The target is phosphoribosylglycinamide formyltransferase.

Target sequence: MLNYLGILASGSGSNMEAIANAISNKEINAQIRVVIYNNPDAKVKERAERLGIPAVLINHRDYKSREDLDRAIIQTLNEYQVNLVIMAGWMRVVTQVLIDAFSDRILNIHPSLLPSFRGTHAIDQALNYGVKIAGCTVHIVSLEVDSGKILEQAAVPVLTSDTVESLQQRIQVQEHIIYPKAIANFLAPVSNT

Starting nanobody, numbered sequentially: EVQLVESGGGLVQPGGSLRLSCAASGFTLKDIYTIHWVRRAPGKGEELVARIGADSGVTYYADSVKGRFTISADISKNTAYLQMNSLRVEDTAVYYCARTDGVDYYGGDLGFIDHWGQGTLVTVSS

Predicted starting complex, target first:
């Protein structure tokens, strides 16, 4: 079976580039078939063009419901023959419609050490709580937000002078390491439990 | 239909207080939405004043309003509020309620807003 990735991204696309580089370096046996982005001005569009990845705008503002958005996403993913969905800075809440279409084949990365700091503004939550160790988690997506099977995690120190931005940047360094690793392990032959 | 309806604007003297309300309909705040208060002063662009993650309770305030303004959400009334204390002339603006539908772990980027209210005018003058 060919491994055809579809990427969902709302912002810069730095995780998409990390994954593309890992594919180019033969660390992941896959092809990125399409990146779907939801904001017309998102930097991921220019990054995808530079990397030679088809980029499709599906503007969430054009849809009456989360389900209608997800149906349009599914149609595009199917047109590109995607069989693994990678949420990489996707800021939209996915519905059961999308989850059912790609059952156990949607991955997400969350900027906390799950199960801690689920939900919105996870980096702010960590700073406000005063943890000394934050991090990121790659997991399989389920309907319950930030609750699917954990595939990879990385710890990140919290510094006394950190802002949300500085902590996010330190977390992103680890995201770029663990997300390609998680995908590679997920796609490995059956001997990888 | 998603709607955000602001109220509570008006004329107030410097040092006074106002409470803005943002009544939401067509969606439920508890369903992972971030509510923003954004203002536009005459001749100026949009400035994020405050935001709250309705699920997490996490807030952010612009430096210009820290310590004076408080954002809150009442899930049972599906309404967000901006309590504005110690008002100054430079707080004069049209104040908009806006939302982001989704998991916003970075925050603050107005480009992710998917709905805006019509705005309510706040005038601070003697």

All structures and binding effects here are computational predictions rather than measurements.

Would you keep the Y33H/G107L/D114A mutant or drop it? Drop it; predicted binding suffers badly. In the parent sequence, the best design so far, Y33 in CDR1 hydrogen-bonds to target R66, and D114 in CDR3 forms a salt bridge with target R92. Losing these arginine partners may explain why the mutant cannot be placed reliably.

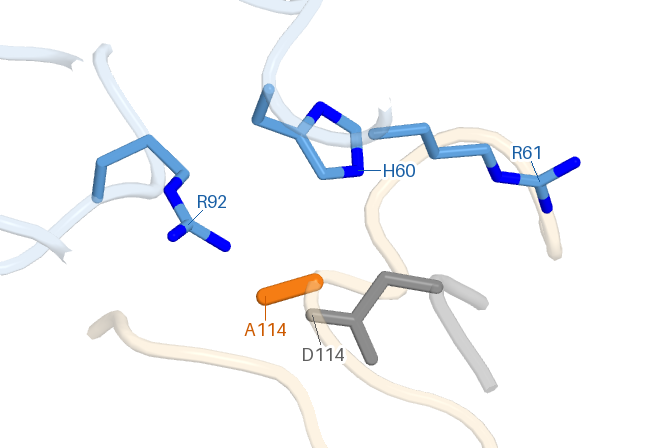
D114A near target H60, R61 and R92, with the old side chain gray, the new one orange and target residues blue. Only one of the repeated predictions is pictured each time, with dashes for its possible hydrogen bonds; only those that persist from model to model count as bonds in the text.

Does I32V/D55E/D101N compromise binding relative to the parent sequence? Yes, severely, in the prediction. The changes shorten a side chain touching target V93, lengthen one bonded to target T120, and neutralize the CDR3 charge paired with target R66 and R92. No dependable pose emerges, and any of them could be responsible.

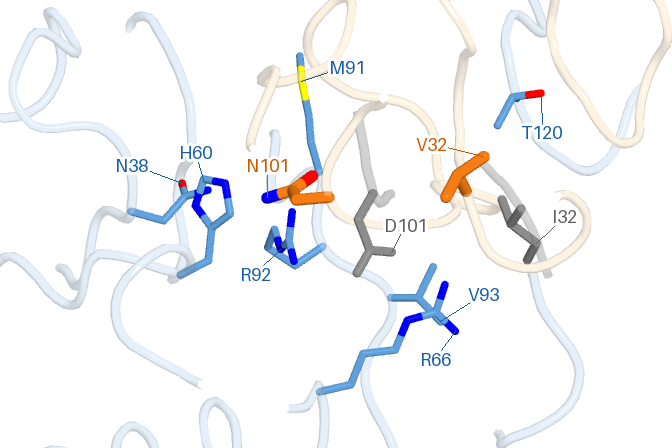
D101N and I32V overlaid on the parent pose, near target R66, R92 and V93.

What's your call on S56N/V58A/T100S: keep, cut or indifferent? Indifferent; computed binding is about flat, so the parent sequence stays. In CDR2, N56 preserves serine's hydrogen bonds to target T120, while A58 gives up most of valine's packing. A new backbone bond from binder T59 to target N128 may compensate.

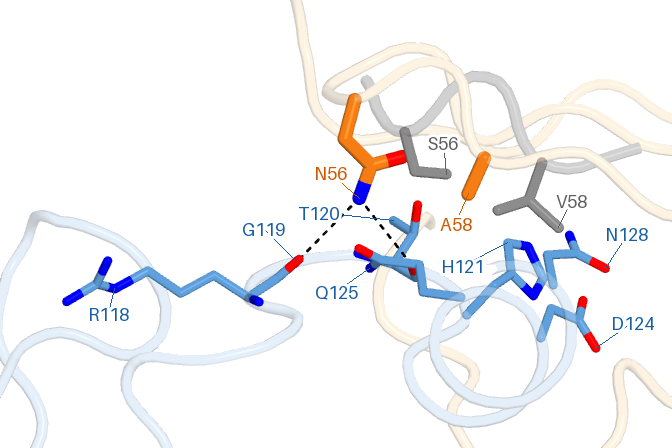
S56N and V58A beside target T120, H121, Q125 and N128.

Could G53R/S56K/D114G give the binder a tighter hold? No, a much looser one is predicted, with an uncertain pose. Long, positive side chains may crowd CDR2 against target T120 and H121, and G114 cannot form the salt bridge to target R92.

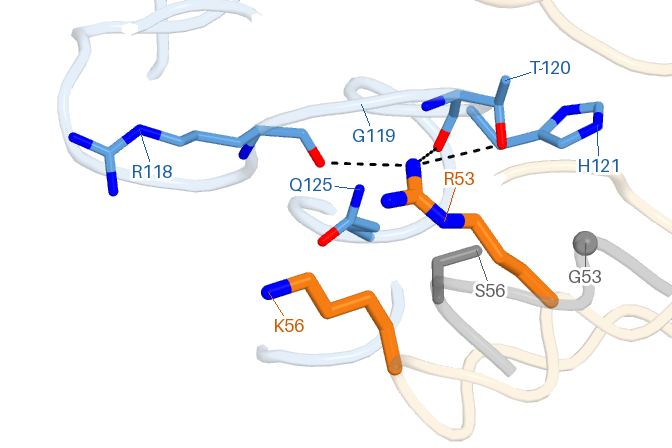
G53R and S56K near target T120, H121 and Q125.

What's the binding verdict on T34S/D55T/V58S? Unfavorable: much weaker modelled binding, with no trustworthy placement. The binder loses the D55 carboxylate at target T120 and the V58 methyl groups against target H121, D124 and Q125. Their effects cannot be separated from that of T34S.

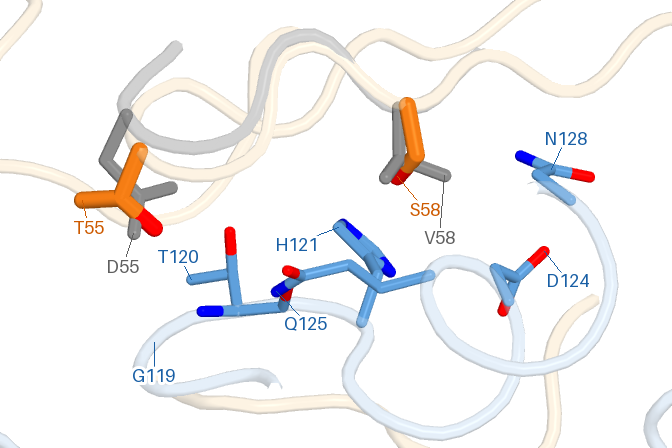
V58S and D55T overlaid on the parent pose, near target T120, H121 and Q125.

Should Y33R/V58Y/G102Y be considered a downgrade from the parent sequence? Yes, a large predicted downgrade. The pose is unresolved, but binder R33 could repel target R66, and the tyrosines may be too bulky, especially where CDR3's G102 lies close to target M91 and R92.

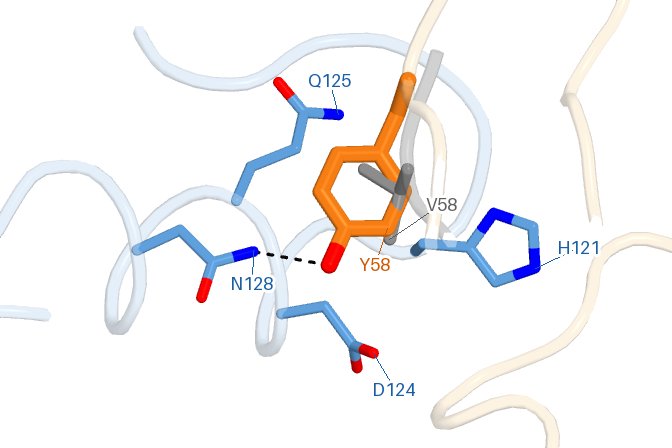
V58Y near target H121, D124, Q125 and N128.

Would you keep V103T/D104Q/G111N or drop it? Keep it; predicted binding improves, and this CDR3 mutant becomes the parent sequence. Binder T103 takes over the backbone bond to target H121. The longer, neutral Q104 rests against target P111 and bonds to the backbone of target G119 and A122, while binder N111 adds a bond to target D41. Any of these could contribute.

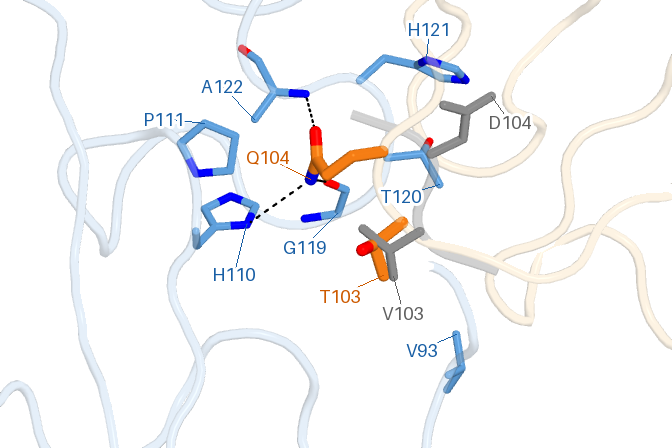
D104Q and V103T among target P111, G119, H121 and A122.

Does Q104N/D109E/I113F compromise binding? Yes, it is predicted to. The binder's shorter N104 bonds to target H110 in place of G119 and A122, suggesting that reach matters. Backbone bonds from binder positions 103 and 113 to target H121 and R61 also disappear.

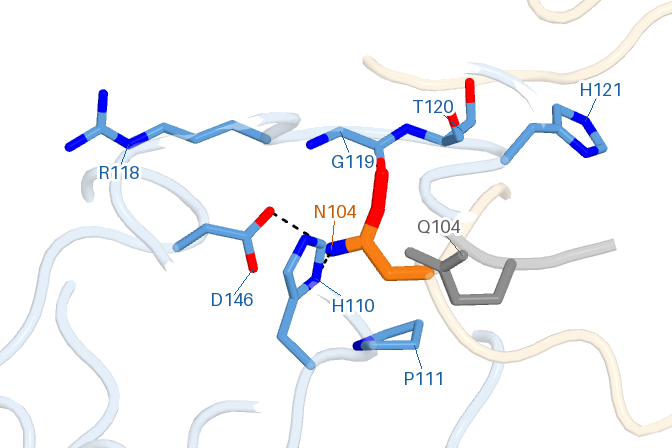
Q104N near target H110, P111 and G119.

Keep, cut or indifferent on Y33F/D109T/I113D? Cut; computed binding worsens. Binder F33 still lies against target R66, and D113 retains the backbone bond to target R61, so the changed residues explain little. The cost may be indirect, since binder D31 and T103 lose backbone bonds to the target.

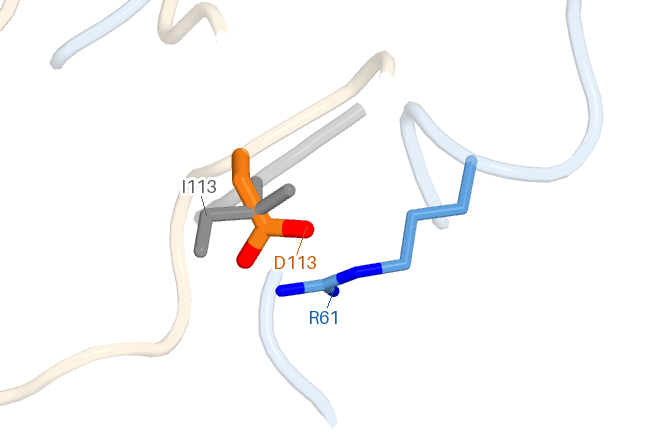
I113D beside target R61.

Could N111P tighten the binder's hold? No, the modelled hold is looser. Hydrogen bonds to target D41 and R61 vanish, and neighboring binder F112 slips off target S10 and M91. Proline's constrained backbone probably reshapes this stretch of CDR3.

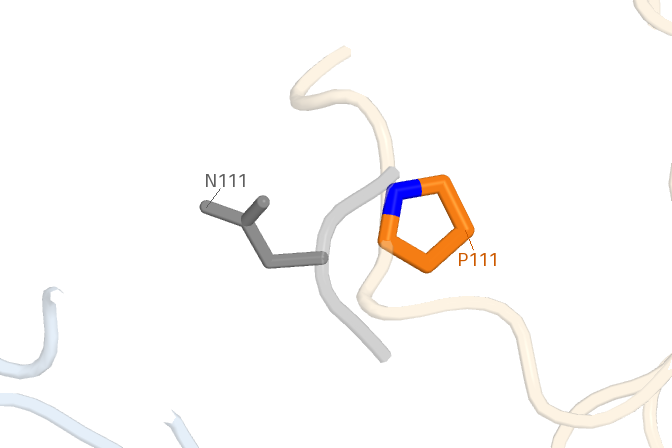
N111P, with the parent binder overlaid on the mutant's pose.

What's the verdict on V58I/G102E/D109N? Unfavorable: far weaker predicted binding and no reliable pose. In the parent sequence, G102 pairs backbone to backbone with target M91. So close an approach may leave no room for glutamate, though the other changes could share the blame.

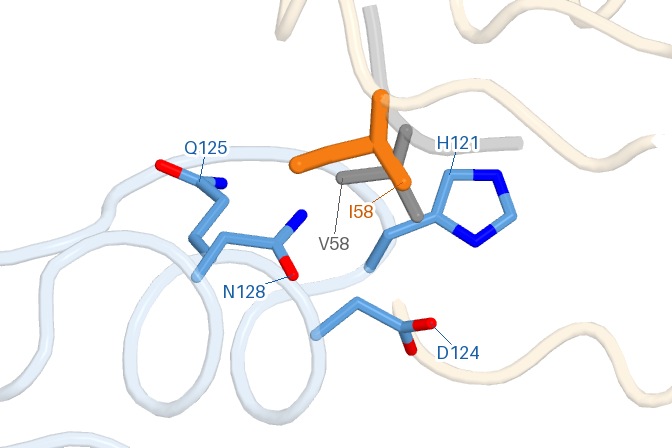
V58I near target H121, D124, Q125 and N128.

Is S56N/V58S/Q104Y a downgrade? No, essentially a lateral move in the prediction, and the parent sequence stays. Binder Y104 keeps contact with target P111 and trades glutamine's bonds for one to target E175. Binder S58 packs less than valine, while binder R51 gains a salt bridge to target D124. Gains and losses may cancel.

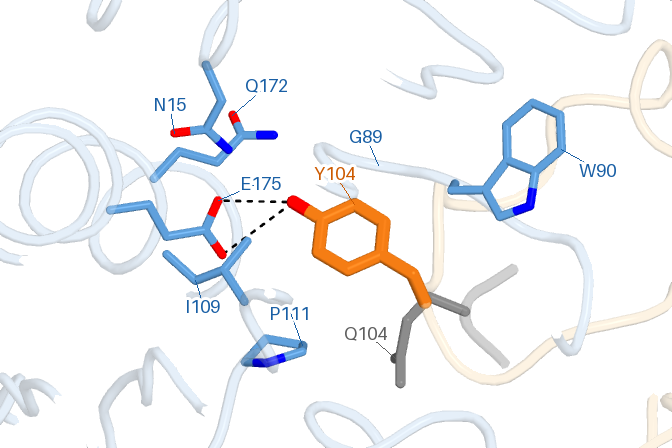
Q104Y among target G89, P111 and E175.

Would you keep S56G/D101G or drop it? Drop it; expected binding falls sharply, and the pose is uncertain. The binder loses a hydroxyl beside target T120 and the carboxylate bridging target R66 and R92. The glycines may also make their loops too flexible.

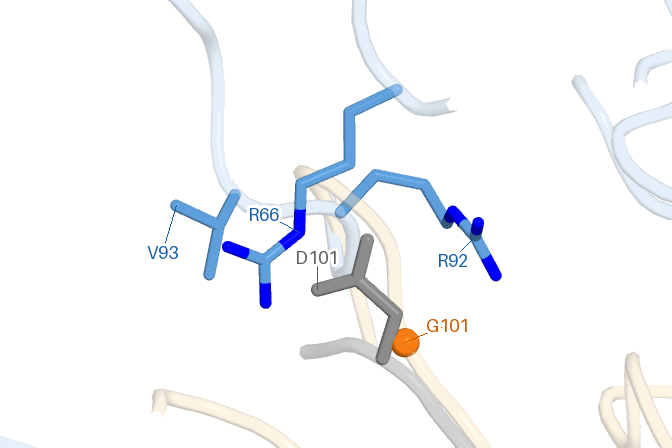
D101G overlaid on the parent pose, near target R66, R92 and V93.

Does F112S compromise binding? Yes, predicted binding weakens. The binder's phenyl ring sits against target S10, N39 and M91, a space that small, polar serine probably cannot fill. Binder D114 also loses its salt bridge to target R92.

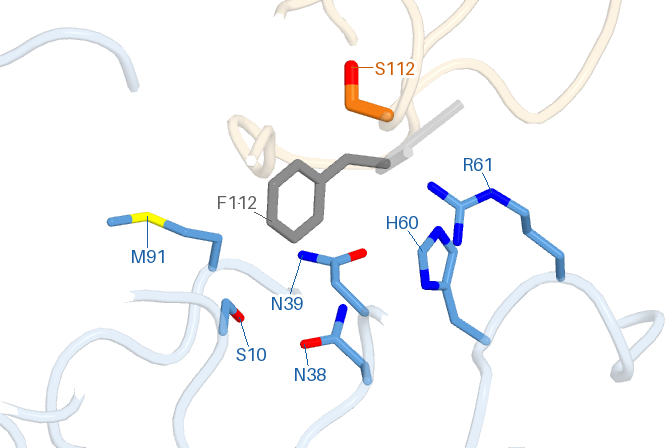
F112S among target S10, N39, H60, R61 and M91.

What's your call on V58A alone: keep, cut or indifferent? Keep; computed binding improves, making this the parent sequence. Alanine still touches target Q125 but withdraws from H121 and D124. Binder R51 gains a salt bridge to target D124, and binder T59 a backbone bond to target N128, perhaps because the smaller side chain lets CDR2 settle closer.

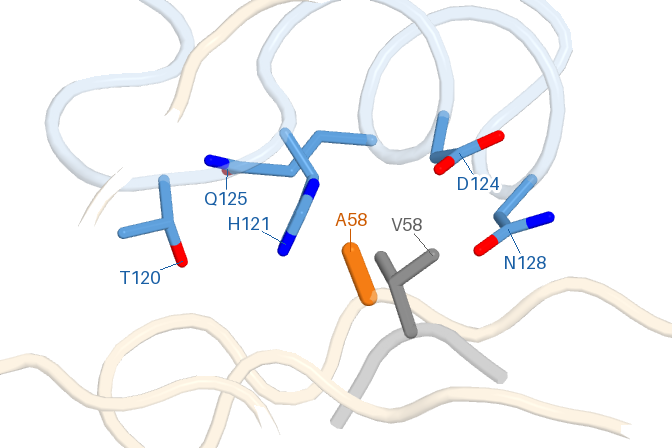
V58A near target H121, D124, Q125 and N128.

Could T100S give a tighter hold? No, the predicted hold stays similar, and the change is not carried forward. Neither side chain at this CDR3 position consistently meets the target. Binder T103 gains a backbone bond to target M91, while binder I113 loses one to target R61.

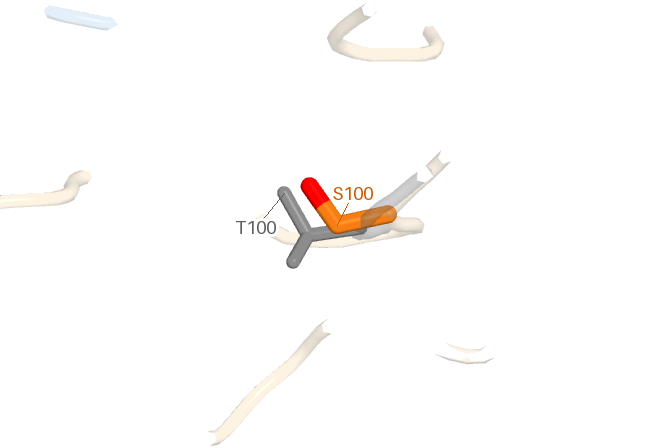
T100S, with no target residue close enough to draw.

What's the binding verdict on A54T/T100S? Favorable: stronger predicted binding, and both changes are kept. Neither residue makes lasting contact, but binder D31 gains a salt bridge to target R66, and binder T103 engages target M91 and R92. Since T100S alone is neutral, A54T in CDR2 seems to help indirectly, by itself or together with S100.

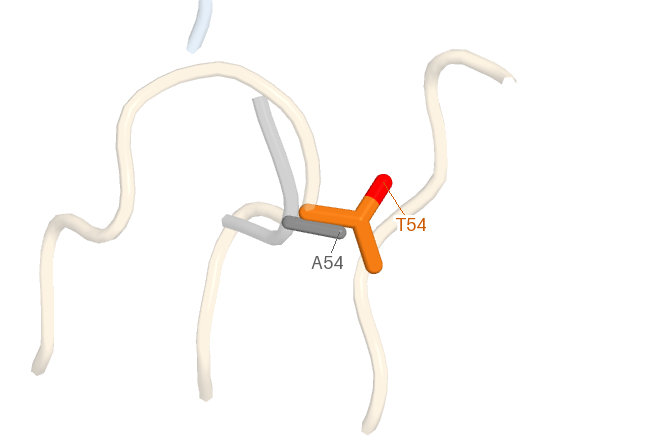
A54T, with no target residue close enough to draw.

The best design overall carries A54T/V58A/T100S/V103T/D104Q/G111N. It has a confidently modelled interface and is predicted to bind far better than the starting nanobody.

Its sequence: EVQLVESGGGLVQPGGSLRLSCAASGFTLKDIYTIHWVRRAPGKGEELVARIGTDSGATYYADSVKGRFTISADISKNTAYLQMNSLRVEDTAVYYCARSDGTQYYGGDLNFIDHWGQGTLVTVSS

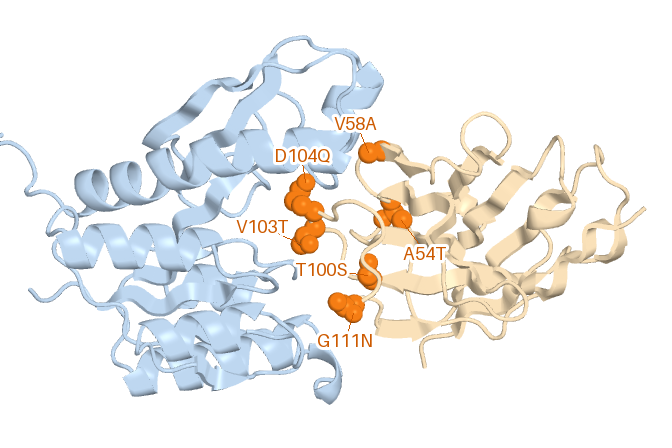
The whole complex, with the target pale blue, the binder pale orange and side chains that differ from the start as orange spheres.

The predictions favor a binder that meets target R66 and R92 with acidic side chains at 31, 101 and 114, and lays an aromatic F112 against target S10, N39 and M91. Elsewhere in CDR3, they favor T103, Q104 and N111 as a group, with position 104 long enough to pack and hydrogen-bond around target P111.

In CDR2, they favor D55 and a small polar residue at 56 to bond with target T120, threonine at 54 alongside CDR3's S100, and alanine at 58, which appears to let binder R51 reach target D124. They disfavor proline at binder position 111 and serine at 112. Removing the charge of binder D101 or D114, or putting bulk in place of G53 or G102, also looks risky, although that evidence comes only from mutants with several changes.